Side-chain recognition between a minibinder and a Bacillus peptide ABC transporter ATP-binding protein

The target was a peptide ABC transporter ATP-binding protein from Bacillus, or possibly one domain of it: MKQKVQYDYLFEDELSKNVINDLGGQFKLIFDDFDKNGYLTIYQNKKELEMFLGNHVTTTELANEFTSDYFSTNKNYKVTYKSKPSLFNYERPRTVTKVKKGLFLVKQNDLILEFKYVPEIDGFRISEITYLK

The starting design was a helical minibinder of 94 residues: MVEVFKQVLRRKEEVVERAAARAGLDFRDRFVLKQDFRKAAVEAFRDYLPEARAEGADDSEEDLEEARRVLREKLSRLYDLFEEAVRRARRRRQ

All structures and outcomes described here were computed rather than measured, and real binding may differ.

The binder's first helix laid V2, F5, K6 and L9 against a target loop carrying L10, F11 and E14. On its second helix, F27, R28, F31 and Q35 covered a surface including target L23, I42, F52 and H56, while R46 reached target Y7 and D122. This design was the initial template, the best design so far, from which candidates were made and against which they were judged.

1. The main point about R28W with R38F was that the pair greatly weakened the predicted interaction. Binder R28 had rested on target I42, Y43 and F52 and formed a salt bridge with E48, while binder R38 had touched target F11. The candidate could not be placed reliably; rigid rings may have been poor substitutes for flexible, charged chains.

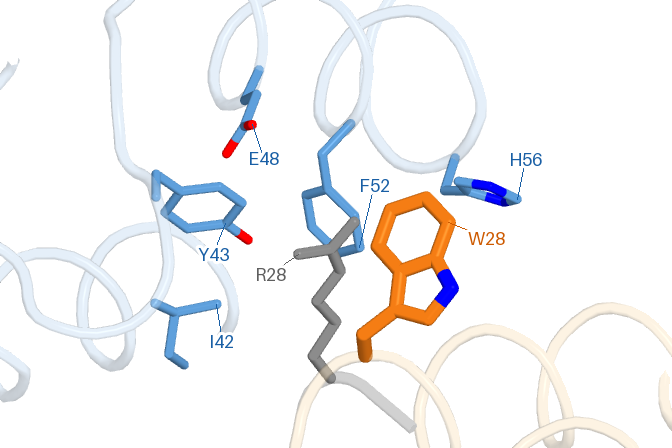
R28W beside target I42, Y43, E48 and F52, with the old side chain gray, the new one orange and target residues blue. Throughout, dashed lines are the polar contacts of just the one model drawn; the text goes by what most predictions agree on, which may be fewer bonds.

2. The R28V, L49V mutant was expected to bind less avidly than the template. No dependable pose emerged, but valine was probably too short to replace either binder R28 against target Y43 and F52 or binder L49 against target Y7.

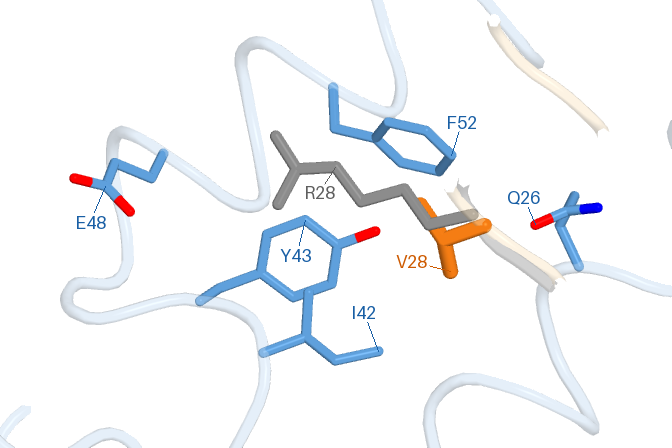
R28V with target I42, Y43, E48 and F52.

3. In a test, F5V with F27M would be expected to finish about level with the template, which was retained. As the pose shifted, binder residue 5 moved from target F11 to L10, and residue 27 left target L29 and I42 to graze Y90. Neither ring appeared essential.

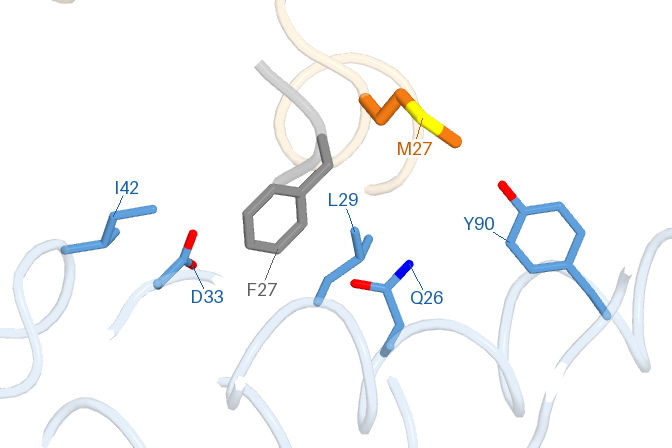
F27M with target L29, I42 and Y90.

4. Following R28P and V42I, the modelled complex was less stable. Proline touched only target I42, giving up Y43, F52 and E48, whereas the new isoleucine kept valine's contacts with target F11 and D122. Proline, which can also disturb a helix, was the likelier cause.

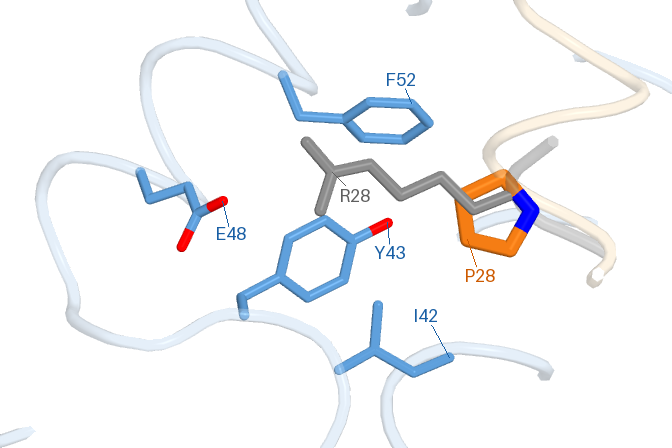
R28P with target I42, Y43, E48 and F52.

5. For F31L with V42I, the predicted consequence was a large gain in binding, and this candidate became the template. Leucine kept phenylalanine's contacts with target L23, Q26 and H56 but released D22, F52 and V57; isoleucine added target L10. New hydrogen bonds joined binder K6 to the target L10 backbone, and the binder F27 backbone to target Q26. A smaller residue at 31 may have let the helix seat better, although neither substitution was tried alone.

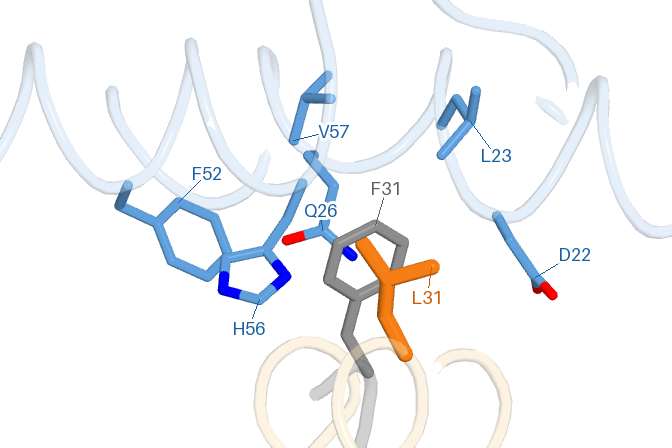
F31L with target L23, Q26, F52 and H56.

6. What mattered about K6G with R46D was a severe weakening of the predicted interaction. Binder K6 had paired with target E14, and binder R46 with target D8 and D122, both also hydrogen-bonding to target backbone. No reliable pose remained, plausibly because glycine offered no side chain and aspartate faced like charges.

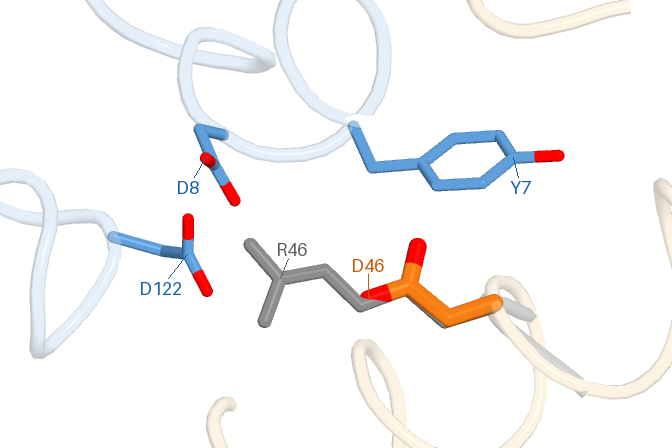
R46D laid onto the earlier pose, with target Y7, D8 and D122.

7. The R28D, L31H mutant was predicted to bind far less avidly than the template. Its placement was uncertain. Short, acidic aspartate probably could not reproduce arginine's packing against target I42, Y43 and F52, and polar histidine may have suited target L23 less well than leucine had.

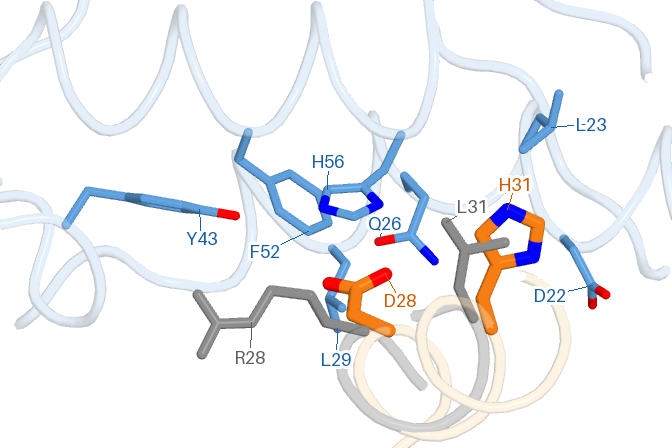
L31H and R28D laid onto the earlier pose, with target L23, Q26, Y43 and F52.

8. If tested, A23S with A89V would be expected to come out ahead, and both were carried into the new template. These binder positions, in the first and third helices, made no persistent target contact before or after, so the contacts did not explain the gain.

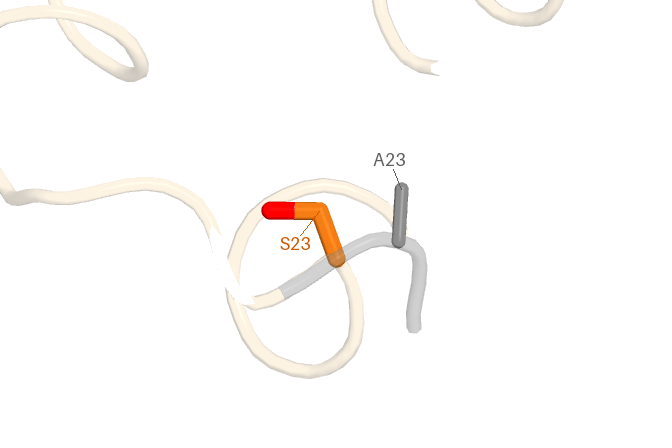
A23S, with no target residue near enough to be drawn.

9. After K6L and R28K, the computed complex was less stable. Leucine retained target F11 but lost the salt bridge to E14 and the hydrogen bond to the L10 backbone. Lysine preserved arginine's packing but not its hydrogen bond to the target I42 backbone. Packing alone seemed insufficient at one or both sites.

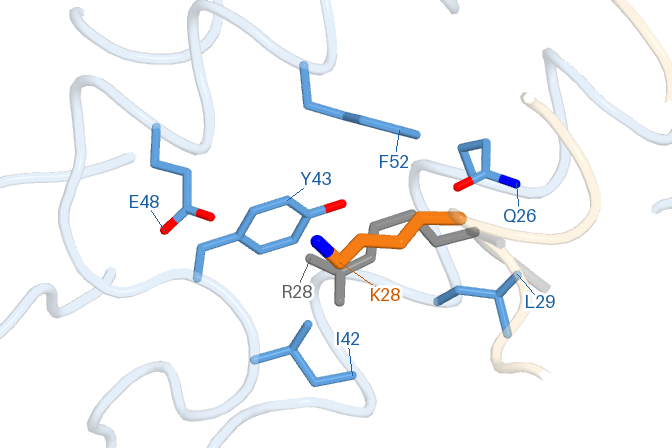
R28K with target I42, Y43 and F52.

10. The predicted consequence of R28F with K34N was a large loss in binding. Phenylalanine found hydrophobic partners in target L29, I30, I42 and F52, but gave up Y43 and the backbone hydrogen bond. Asparagine merely brushed target D22, with which lysine had formed a salt bridge. The new packing apparently did not repay the lost polar bonds.

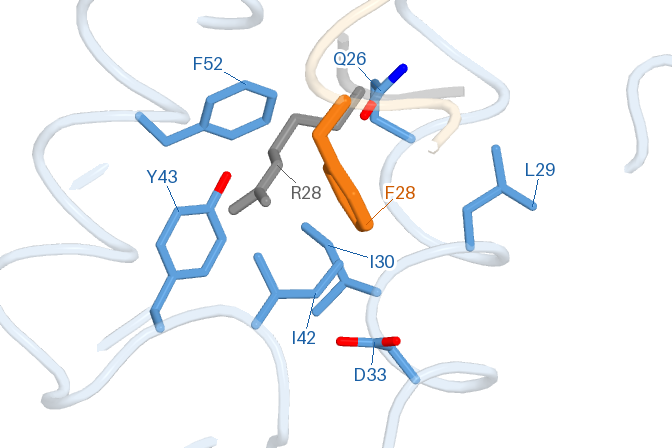
R28F with target L29, I30, I42 and F52.

11. The notable effect of Q35V with L49W was a much weaker predicted interaction, without a trustworthy pose. Binder Q35 had hydrogen-bonded to both the backbone and side chain of target H56, which valine's side chain could not do. Binder L49 had only skimmed target Y7, and tryptophan's share in the loss was unclear.

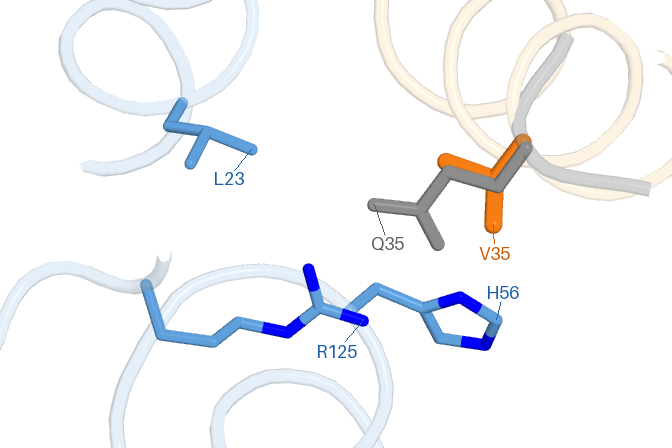
Q35V with target L23, H56 and R125.

12. The L31F, R46K mutant was expected to bind less tightly than the template. Phenylalanine regained its broad footprint, including target F52 and V57, while the binder F27 backbone lost its bond to target Q26. Lysine kept the salt bridge to target D122 but lost that to D8 and the hydrogen bond to Y7. The result fitted a preference for leucine at 31 without isolating it.

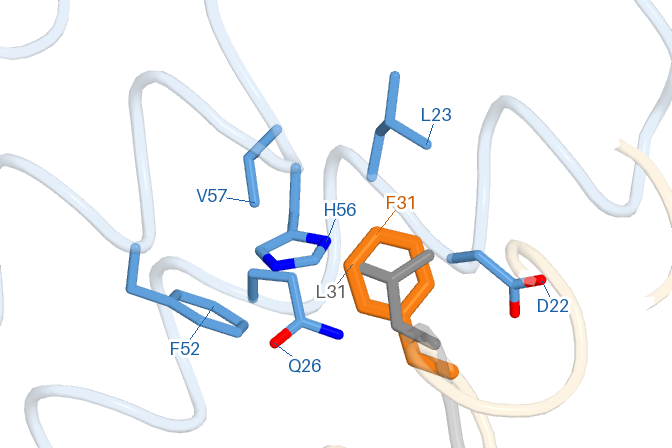
L31F with target L23, Q26, F52 and V57.

13. Put to a test, Q35M with R38W would be expected to fall far behind the template. The binder adopted a different pose: methionine lay against target L29 and D33, away from H56, and residue 38, formerly just touching target F11 and D122, moved onto F52 and H56. Losing glutamine's hydrogen bonds may have freed the helix to move.

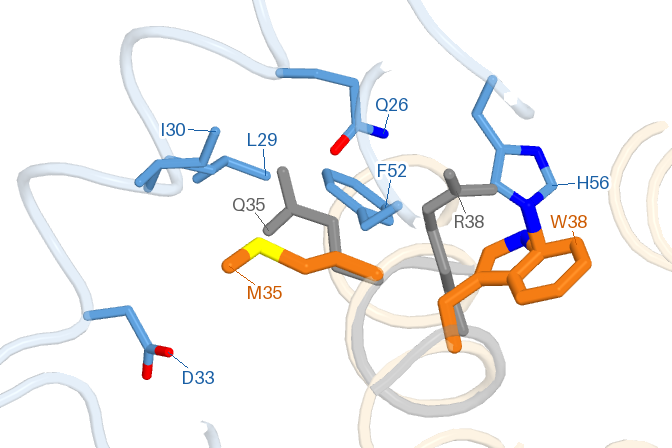
Q35M and R38W, the old binder laid onto the new pose, with target L29, D33, F52 and H56.

14. Following Q35M and F45Y, the modelled complex was much less stable. Methionine lay against target H56 without glutamine's hydrogen bonds, and tyrosine lost phenylalanine's contact with target L10. Every replacement of binder Q35 had accompanied a large loss, suggesting that its amide mattered.

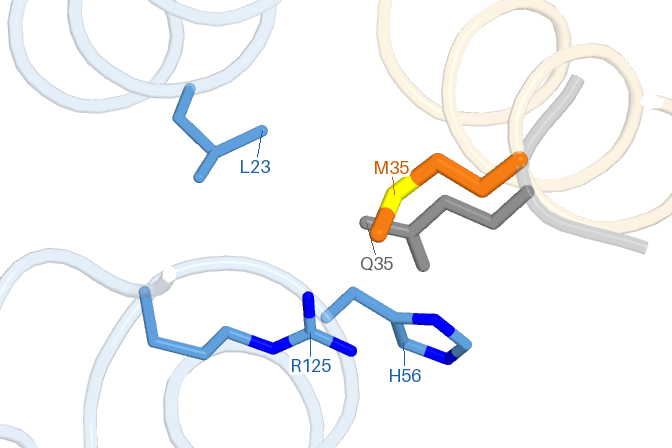
Q35M with target L23, H56 and R125.

15. For F5L with F27A, the predicted consequence was little change in binding, and the template stood. Binder residue 5 lost a marginal contact with target F11. Alanine shed the ring's packing against target D22, G25, Q26 and Y90 but kept the hydrogen bond to Q26, which required only backbone. A new salt bridge from binder R10 to target E14 may have offered some compensation.

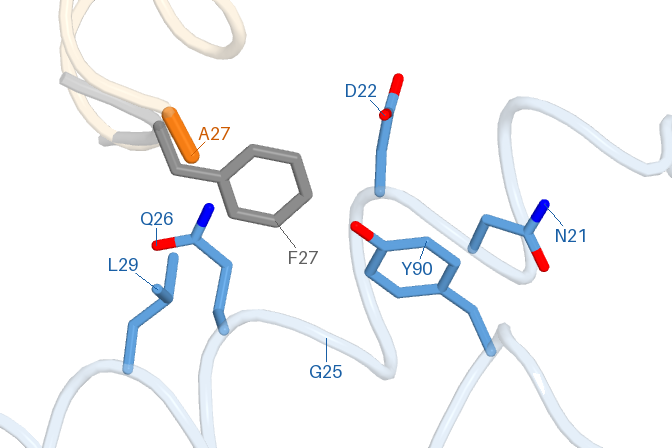
F27A with target D22, G25, Q26 and Y90.

16. The essential point about L9P with E17Y was that they sharply weakened the predicted interaction. Binder L9 had rested on target F11, and binder E17 had lain near the like charge of target D22. The candidate had no well-defined pose; proline probably disrupted the first helix, outweighing any relief of repulsion.

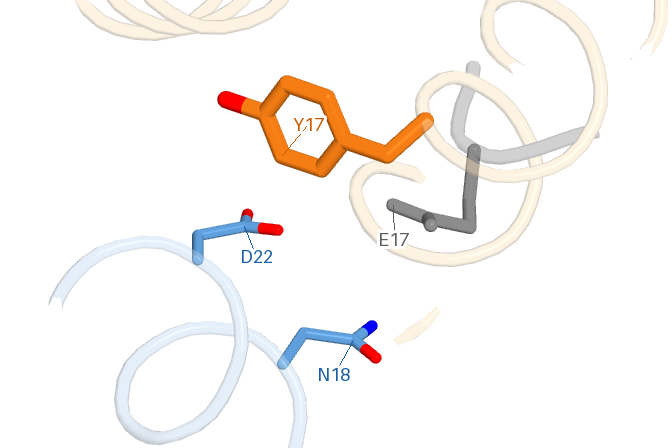
E17Y laid onto the earlier pose, with target N18 and D22.

17. The K6R, R53E mutant was predicted to bind much as the template did, and was not carried forward. Arginine kept the hydrogen bond to the target L10 backbone and the contact with F11, but lost the salt bridge to E14. Binder residue 53, previously clear of the target, grazed its Y7, and binder R38 gained a hydrogen bond to the target D122 backbone. The salt bridge seemed dispensable in this setting.

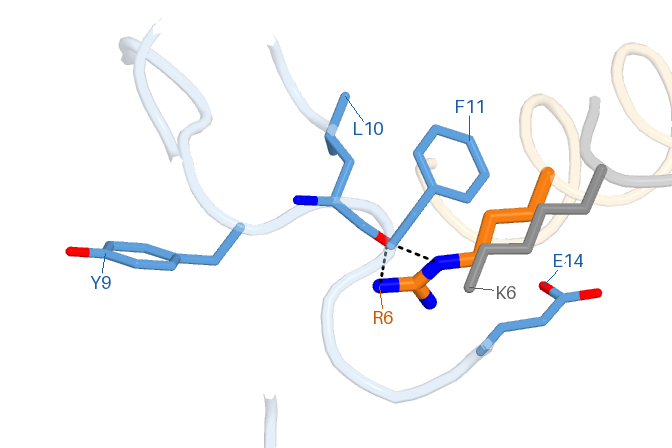
K6R with target L10, F11 and E14.

The best design overall was candidate 8, which carried A23S, F31L, V42I and A89V and was predicted, with a confidently modelled interface, to bind far better than the start: MVEVFKQVLRRKEEVVERAAARSGLDFRDRLVLKQDFRKAAIEAFRDYLPEARAEGADDSEEDLEEARRVLREKLSRLYDLFEEAVRRVRRRRQ

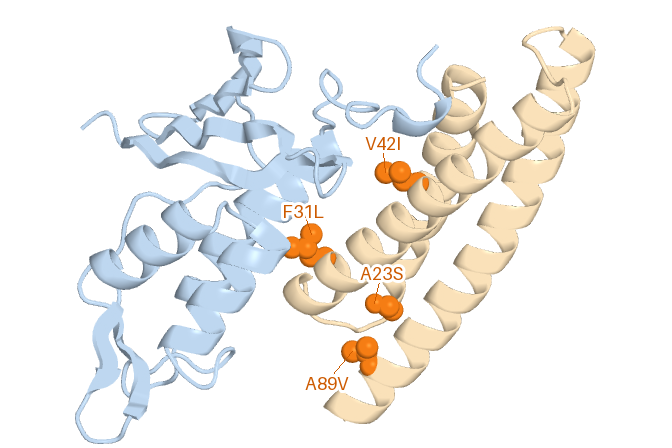
The whole final complex, with the target pale blue, the binder pale orange and side chains that differ from the start as orange spheres.

Because substitutions came in pairs, the target's preferences at single positions remained inferences. On the binder's second helix, the predictions favored arginine at 28 for packing and a hydrogen bond to the target I42 backbone, leucine at 31 against target L23, and glutamine at 35 for bonding to target H56. They also favored binder K34 and R46 opposite target D22 and the D8 and D122 pair, respectively. Target L10 and F11 were best covered by hydrophobic binder residues at 9, 42 and 45, with a long, basic hydrogen-bond donor at 6. Rings at binder positions 5 and 27 appeared optional. The predictions disfavored trading polar anchors for hydrophobic bulk, placing acids at 28 or 46, and introducing proline into the contacting helices.